# Substitutions in a minibinder against a putative pre-16S rRNA nuclease

The starting design was a three-helix minibinder of 65 residues, modelled with its second helix lying across the putative pre-16S rRNA nuclease of *Bordetella bronchiseptica*. All structures and binding outcomes described here were computed rather than measured.

Target sequence: MPEETLLAFDFGEKKIGIAIGNTLTRQARPLEIIFSETRAARFGRIGQLLQEWQPQRAVVGLPLTLDGQEQPASARARRFANQLHGRFGLAVELVDERGSSMEAQQLLGTHAADDAVAAAVILQRYLDTLPQP

Starting binder sequence: DYREIFRRILEYLRGLPPKQRLKAAKNYADIFRFQYRSSGGDERYKELVELLEKLVEELRKEVRQ

A model of the two together, with the target as the first chain:
Amino acid sequence: MPEETLLAFDFGEKKIGIAIGNTLTRQARPLEIIFSETRAARFGRIGQLLQEWQPQRAVVGLPLTLDGQEQPASARARRFANQLHGRFGLAVELVDERGSSMEAQQLLGTHAADDAVAAAVILQRYLDTLPQP
Amino acid sequence: DYREIFRRILEYLRGLPPKQRLKAAKNYADIFRFQYRSSGGDERYKELVELLEKLVEELRKEVRQ
């Protein structure tokens, strides 16, 4: 199977954390934080990243409660995933992100609020679930 | 096995146009630099980082020639 490039998104209303990884190495890294208040600016920057990296598919974190239930942020993440697919034709998977912010905090030490590292945690967990070749 | 991962990266890069090889190699190096730091200096990643950094330097010289 040829290498696939993936992006991961930690969606928020004010900030979107983005990570990149691939199936050949099965490793992820933080890529960018988008600070954007308008839909046009947000998706404009995402489009630029898609042109630059040409990912085959993407992952969007699904922010569930600790006991696994949907919350208003979950609906917003699902809507964002649908917009990625509708605007760009991008194949998107929603993945459970419970504990990803805590894990990102541990990786950063005292810098708990880096959304791109949280996206990298999400993508790394997804890559870890894929079958070994 | 770090050497196997590096071999696979080299095979993948050979399938890319020369301009894209340098960019891809830099991305792989960035990935393993992050993993090395986030793991607290896991030696499994250190060897890969060193190999990838050498590869990036070689590719930069080839682009200039």

From the binder's first helix, Arg8, Ile9 and Tyr12 met a patch formed by target loop residues Glu3, Leu24 and Thr25. On the second helix, Lys23 formed a salt bridge with target Glu52, Asn27 hydrogen-bonded to target Arg29, and both rested against target Trp53. Binder Tyr28, Asp30, Ile31 and Phe32 together covered target Thr25, Gln27 and Arg29. Farther along, binder Phe34 lay against target Arg29, Pro30 and Ala120, while binder Gln35 hydrogen-bonded to the target's Gln124 and Ala28 backbone.

Each trial made substitutions in the best binder so far, termed the parent, and was compared with it.

## Trial 1: Lysine 23 to arginine, isoleucine 31 to leucine, phenylalanine 32 to leucine, phenylalanine 34 to tyrosine

Upon these substitutions, the complex was predicted to form far less readily. The original side chains had all touched the target, but the variant could not be placed reliably. Each exchange was chemically conservative, which suggested that shape mattered as well as chemical class, although no single substitution could be blamed.

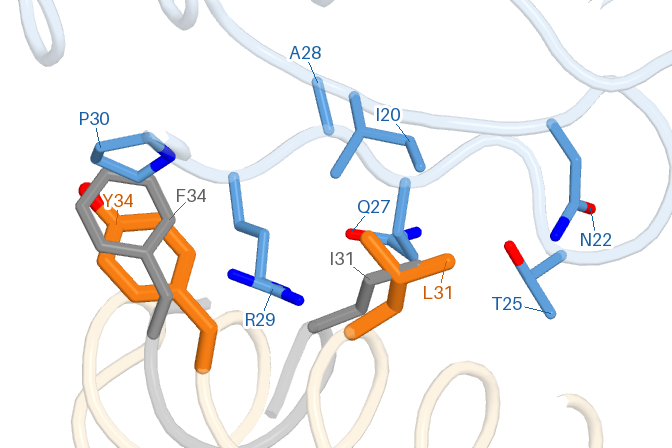
Isoleucine 31 to leucine and phenylalanine 34 to tyrosine near target Gln27, Arg29 and Pro30, with old side chains gray, new ones orange and target residues blue. The close-ups each come from a single predicted structure, whose polar contacts are dashed; the text counts only contacts that most of the models share.

## Trial 2: Asparagine 27 to isoleucine, tyrosine 28 to threonine, phenylalanine 32 to glutamine, glutamine 35 to asparagine

This variant underperformed the parent in predicted binding. Binder Ile27 touched target Thr5 and Trp53 but could not hydrogen-bond to target Arg29, and the shorter Asn35 bonded to target Gln27 in place of Ala28 and Gln124. Binder Lys23 also lost its salt bridge. New hydrogen bonds from binder Thr28 and Gln32 to target Asn22 and Thr25, respectively, apparently did not compensate.

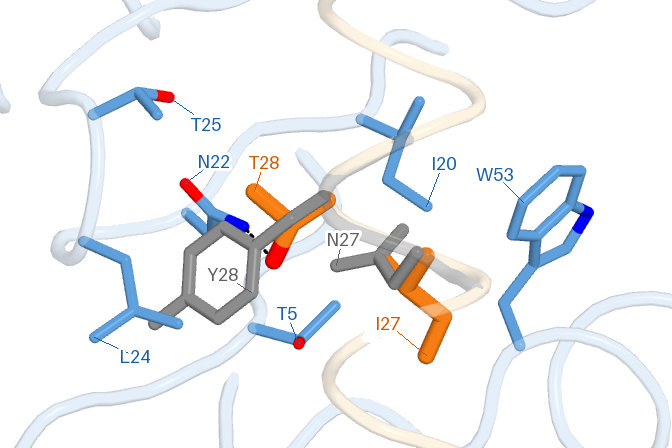
Asparagine 27 to isoleucine and tyrosine 28 to threonine near target Thr5, Asn22 and Trp53, with the parent laid onto the new pose.

## Trial 3: Phenylalanine 34 to alanine

With alanine at position 34, predicted binding deteriorated sharply, and no dependable pose remained. A methyl group could not span the surface that the ring had covered on target Arg29, Pro30 and Ala120, so the ring probably served as an anchor.

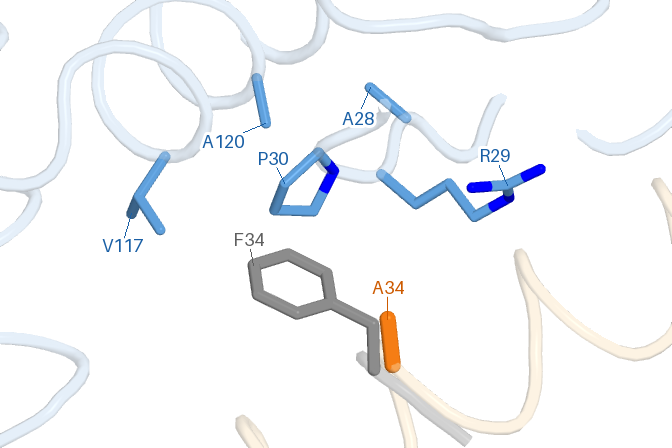
Phenylalanine 34 to alanine beside target Arg29, Pro30 and Ala120.

## Trial 4: Arginine 64 to glutamate

Upon this charge reversal, the complex was predicted to form more readily, and the variant became the parent. Neither residue, near the end of the third helix, made a lasting target contact, although binder Ser38 now touched target Leu107. An indirect electrostatic effect was possible, but the contacts did not establish a cause.

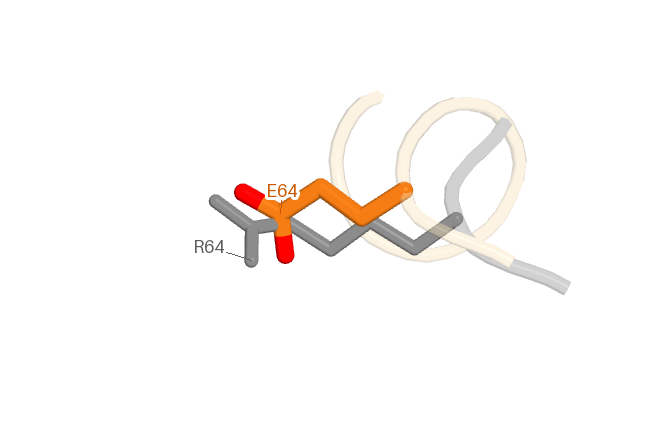
Arginine 64 to glutamate, with no target residue close enough to draw.

## Trial 5: Arginine 8 to methionine, tyrosine 12 to histidine, tyrosine 28 to arginine, arginine 37 to tyrosine

The variant's modelled binding fell short of the parent's, and its pose changed. Binder positions 8, 12 and 28 left the patch around target Leu24 and Thr25. Met8 met target Pro2, His12 bonded to the target's Gln54 backbone, and Arg28 bonded to target Thr5, Gln56 and nearby backbone. Position 37 stayed out of contact. New hydrogen bonds were thus no guarantee of a better prediction.

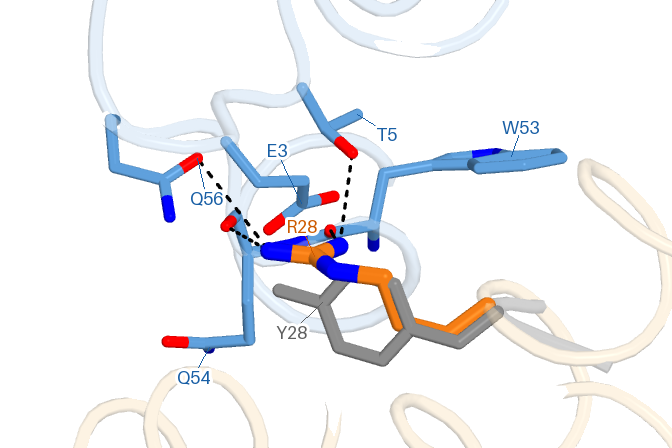
Tyrosine 28 to arginine near target Thr5, Trp53, Gln54 and Gln56, with the parent laid onto the new pose.

## Trial 6: Phenylalanine 32 to tyrosine

The result of adding this hydroxyl was a large deterioration in predicted binding. Binder Tyr32 lay against target Thr25 and Gln27 as phenylalanine had, and binder Lys23 gained a hydrogen bond to the target's Glu52 backbone. Shielding a hydroxyl from water can be costly, but the contacts themselves did not explain the loss.

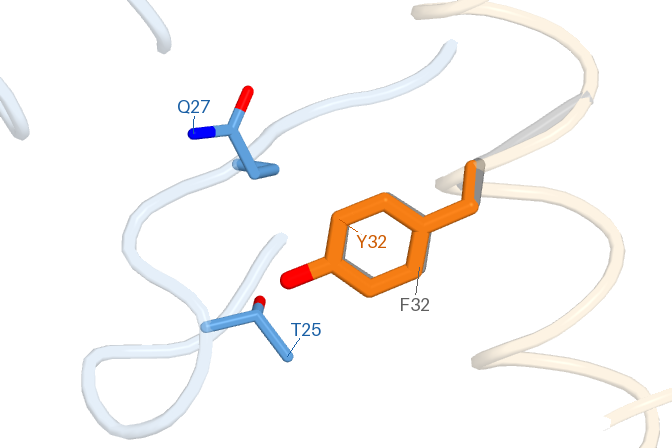
Phenylalanine 32 to tyrosine beside target Thr25 and Gln27.

## Trial 7: Tyrosine 12 to lysine

With lysine at this first-helix position, the complex was expected to form less readily. Lys12 still touched target Glu3 but no longer Leu24, and binder Ile9 lost contact with target Thr25. An aromatic ring against the leucine appeared to be worth more than a positive charge near the glutamate.

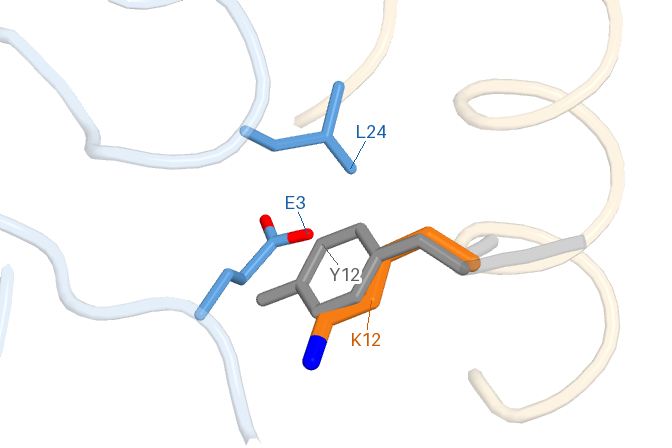
Tyrosine 12 to lysine beside target Glu3 and Leu24.

## Trial 8: Arginine 8 to phenylalanine, asparagine 27 to tyrosine, phenylalanine 34 to valine, glutamine 35 to lysine

This variant greatly underperformed the parent in computed binding, and its placement was uncertain. Binder Arg8 had only grazed target Leu24, whereas Asn27 and Gln35 had supplied hydrogen bonds and Phe34 had covered target Arg29, Pro30, Val117 and Ala120. Losing that ring echoed the alanine trial, though its share could not be separated here.

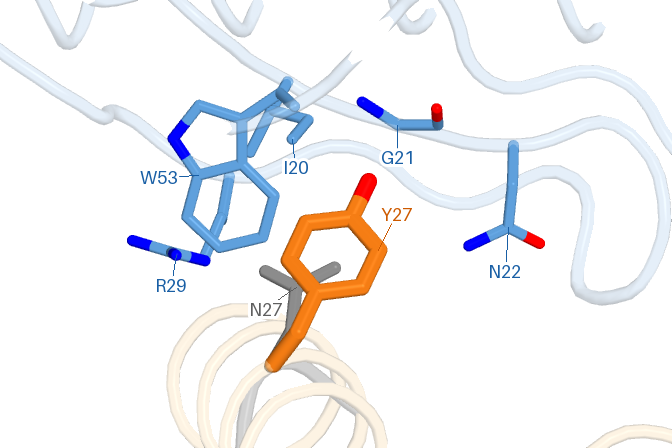
Asparagine 27 to tyrosine near target Arg29 and Trp53, with the variant laid onto the parent's pose.

## Trial 9: Glutamate 58 to isoleucine

For isoleucine at position 58, predicted binding held about steady, and the parent was kept. Neither side chain engaged the target from this third-helix site, which probably explained why exchanging a charge for a hydrophobic group mattered little.

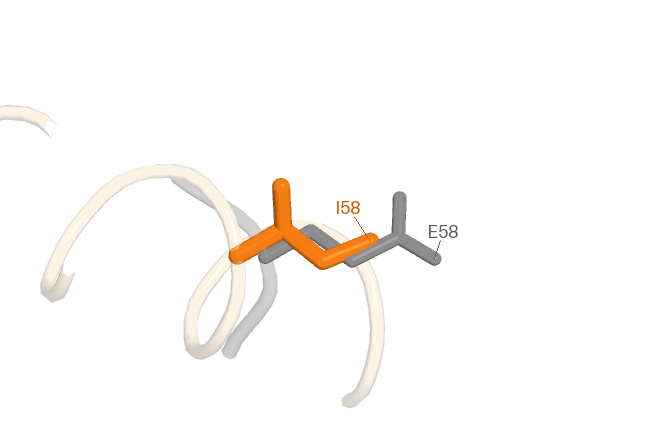
Glutamate 58 to isoleucine, with no target residue within drawing range.

## Trial 10: Lysine 23 to isoleucine, asparagine 27 to phenylalanine, aspartate 30 to phenylalanine, serine 38 to isoleucine

Upon these substitutions, the modelled complex formed far less readily and had no trustworthy pose. Polar residues along the second helix had become hydrophobic, removing the groups that paired with target Glu52 and Arg29. Extra nonpolar bulk seemed poorly suited to this partly charged surface, at least in this combination.

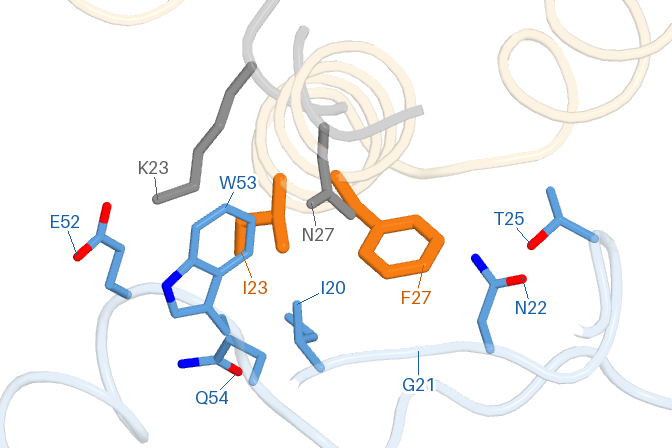
Asparagine 27 to phenylalanine and lysine 23 to isoleucine near target Asn22, Glu52 and Trp53.

## Trial 11: Glutamine 35 to valine

The valine variant's predicted binding fell far below the parent's, with no reliable placement. Binder Gln35 had lain against target Gln27 while bridging the target's Ala28 backbone and Gln124. Valine is short, cannot form side-chain hydrogen bonds and is less favorable in helices, so the loss plausibly reflected a need for glutamine's reach and polar tip.

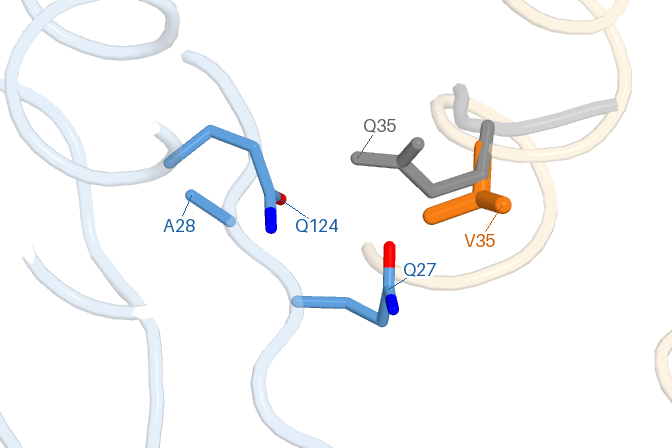
Glutamine 35 to valine near target Gln27, Ala28 and Gln124, with the variant laid onto the parent's pose.

## Trial 12: Tyrosine 28 to leucine, aspartate 30 to leucine, phenylalanine 32 to threonine, glutamine 35 to threonine

The outcome for this set was a steep deterioration in predicted binding, without a well-defined complex. It removed the binder's rings over target Thr25, the acid beside target Arg29 and the amide reaching target Gln124. Threonine, though polar, was probably too short at position 35, but any of the substitutions could have contributed.

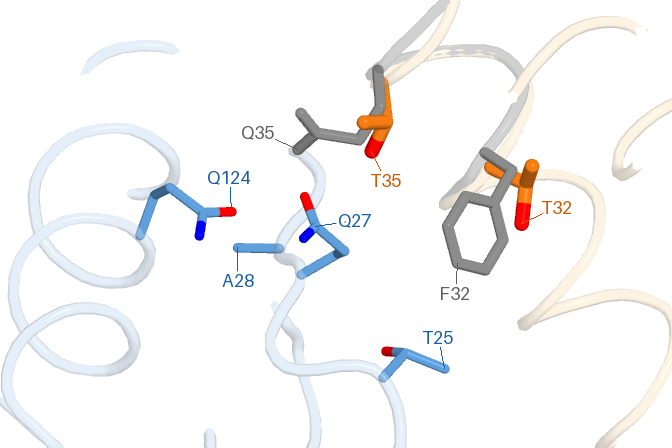
Glutamine 35 and phenylalanine 32, each to threonine, near target Thr25, Gln27 and Gln124, with the variant laid onto the parent's pose.

## Trial 13: Tyrosine 45 to serine

With serine at position 45, the complex was predicted to form much less readily, and its geometry became uncertain. Binder Tyr45, on the third helix, had only brushed target Gln27, too little to explain so large a loss. Its ring may instead have supported the packing of the binder's own helices.

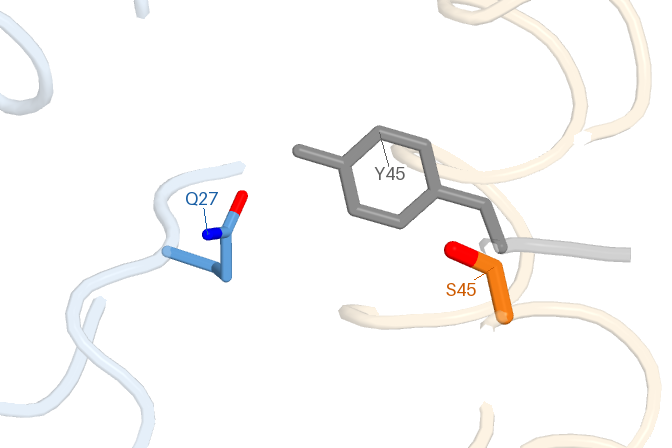
Tyrosine 45 to serine beside target Gln27.

## Trial 14: Isoleucine 5 to threonine, alanine 24 to tryptophan, tyrosine 28 to phenylalanine, valine 63 to alanine

This variant outperformed the parent in predicted binding, and all four substitutions were carried forward. Where binder Ala24 had made no persistent contact, Trp24 lay against target Thr5 and Trp53. Binder Phe28 kept target Thr25 and added Leu24, binder Thr5 grazed target Thr25, and position 63 remained outside the interface. Binder Lys23 exchanged its salt bridge with target Glu52 for a backbone hydrogen bond. Broader aromatic packing was a plausible source of the gain, although no substitution was tested alone.

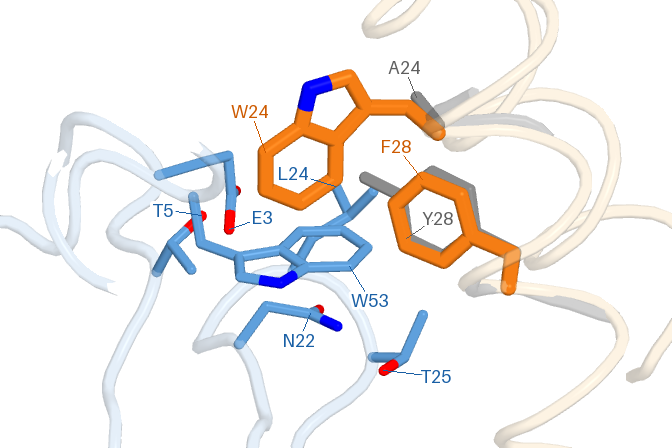
Tyrosine 28 to phenylalanine and alanine 24 to tryptophan near target Thr5, Leu24, Thr25 and Trp53.

## Trial 15: Tyrosine 45 to phenylalanine

For phenylalanine at position 45, computed binding held roughly steady, and tyrosine was retained. Both rings made only glancing contact with target Gln27. Set beside the serine result, this suggested that the ring mattered and the hydroxyl was dispensable.

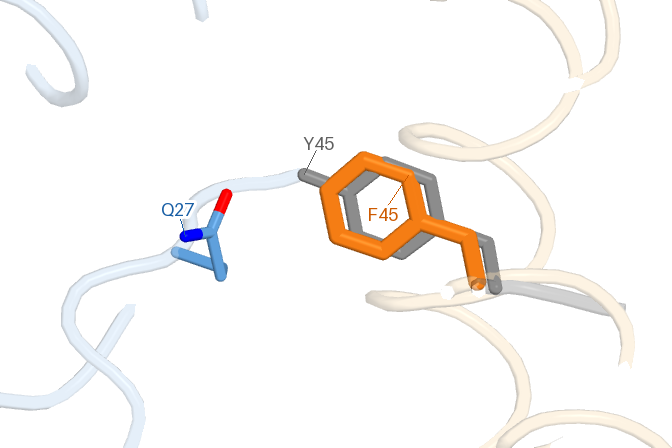
Tyrosine 45 to phenylalanine beside target Gln27.

## Trial 16: Arginine 21 to lysine

Upon this substitution, the complex was predicted to form about as readily, and the parent stood. Position 21 kept its positive charge and still had no stable target contact. A salt bridge appeared between binder Asp30 and target Arg29 without evident benefit.

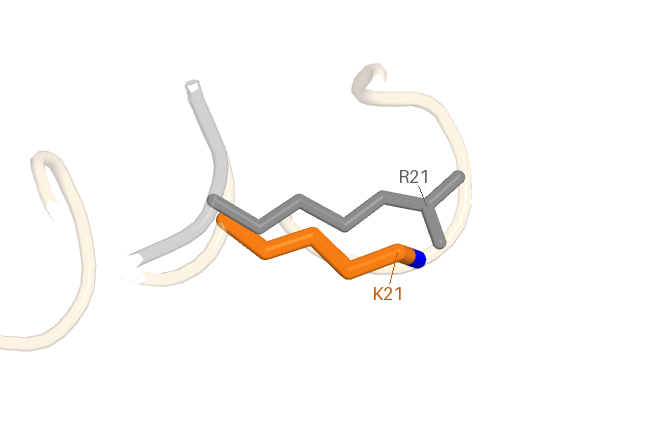
Arginine 21 to lysine, with no target residue near enough to show.

## Trial 17: Arginine 21 to lysine, asparagine 27 to aspartate, phenylalanine 28 to tyrosine, glutamine 35 to lysine

The variant's expected binding trailed the parent's. Binder Asp27 formed a salt bridge with target Arg29, and binder Tyr28 preserved the loop contacts. Lys35 still bonded to target Gln27 and Gln124 but not to the Ala28 backbone, while binder Phe34 lost target Ala120. Lysine only donates hydrogen bonds, whereas glutamine also accepts them, so it may have been an incomplete replacement. Only the substitution at position 21 had been tested alone, with little effect.

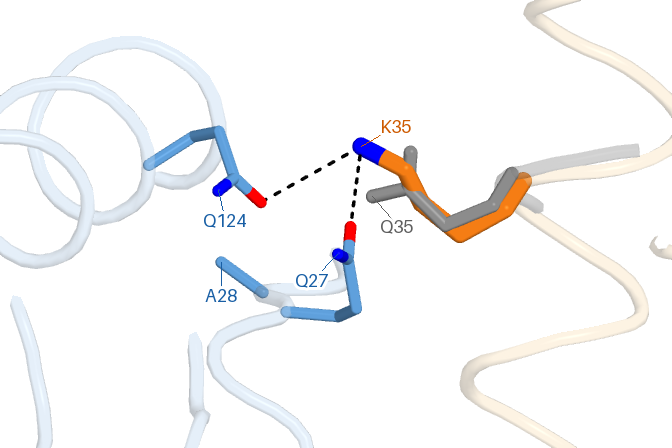
Glutamine 35 to lysine beside target Gln27, Ala28 and Gln124.

## Trial 18: Arginine 8 to histidine, asparagine 27 to tryptophan, phenylalanine 32 to serine, phenylalanine 34 to leucine

With this set, predicted binding deteriorated severely, and no credible pose emerged. The binder lost the rings that had covered target Thr25, Gln27 and Pro30, gained bulk where Asn27 had bonded to target Arg29, and had a shorter side chain where Arg8 had met target Leu24. Poorer shape matching was a likely, but unproven, cause.

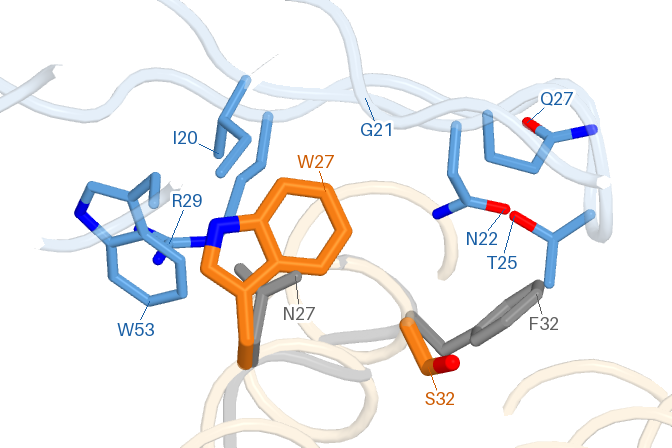
Asparagine 27 to tryptophan and phenylalanine 32 to serine near target Thr25, Gln27, Arg29 and Trp53, with the variant laid onto the parent's pose.

## Trial 19: Asparagine 27 to tryptophan, phenylalanine 28 to histidine, aspartate 30 to glutamate, glutamine 35 to tyrosine

Upon these substitutions, the complex was predicted to form far less readily, and in a different pose. Binder Trp27 left target Trp53 for a site including Leu107, Leu108 and Val121, and His28 moved to target Leu107. Tyr35 reached target Ala112 and Val117, while Glu30 stayed against target Arg29. The larger residues may not have fitted the original arrangement, and their new contacts apparently could not replace it.

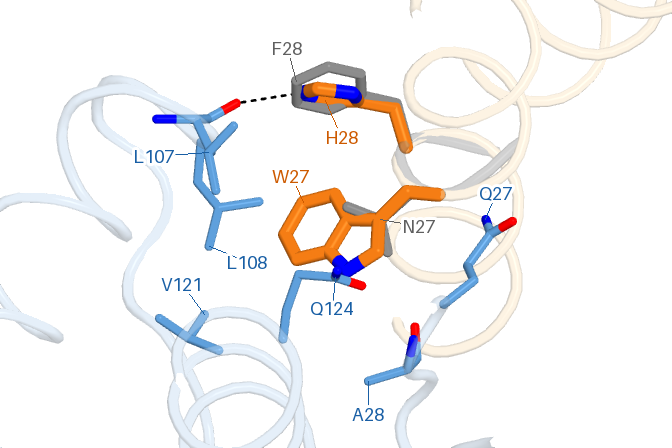
Asparagine 27 to tryptophan and phenylalanine 28 to histidine near target Ala28, Leu107 and Leu108, with the parent laid onto the new pose.

## The final design and the target's preferences

The best design came from trial 14, and its predicted binding was far better than that of the start, with a confidently modelled interface. It carried isoleucine 5 to threonine, alanine 24 to tryptophan, tyrosine 28 to phenylalanine, valine 63 to alanine and arginine 64 to glutamate.

Final binder sequence: DYRETFRRILEYLRGLPPKQRLKWAKNFADIFRFQYRSSGGDERYKELVELLEKLVEELRKEAEQ

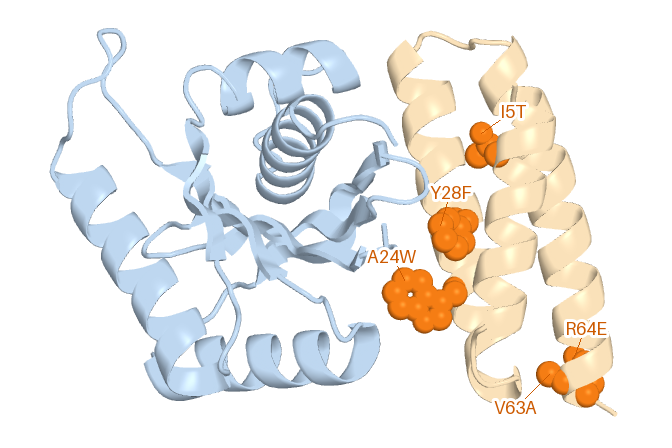
The final complex, with the target pale blue, the binder pale orange and side chains that differ from the start as orange spheres.

The predictions favored an interface carried by the binder's second helix. Single substitutions gave the clearest support to Phe34 against target Arg29, Pro30, Val117 and Ala120, to Phe32 against target Thr25 and Gln27, and to Gln35 bonding with the target's Gln124 and Ala28 backbone. Grouped substitutions more tentatively favored Trp24 against target Trp53, Phe28 over target Leu24 and Thr25, and a small, polar Asn27 beside target Arg29. Elsewhere on the binder, the predictions favored Tyr12, an aromatic ring at position 45 and, for unclear reasons, Glu64.

They disfavored shrinking the rings at positions 34 and 45, adding a hydroxyl at 32, replacing the long amide at 35, and exchanging several of the second helix's polar residues at once for bulky hydrophobic ones.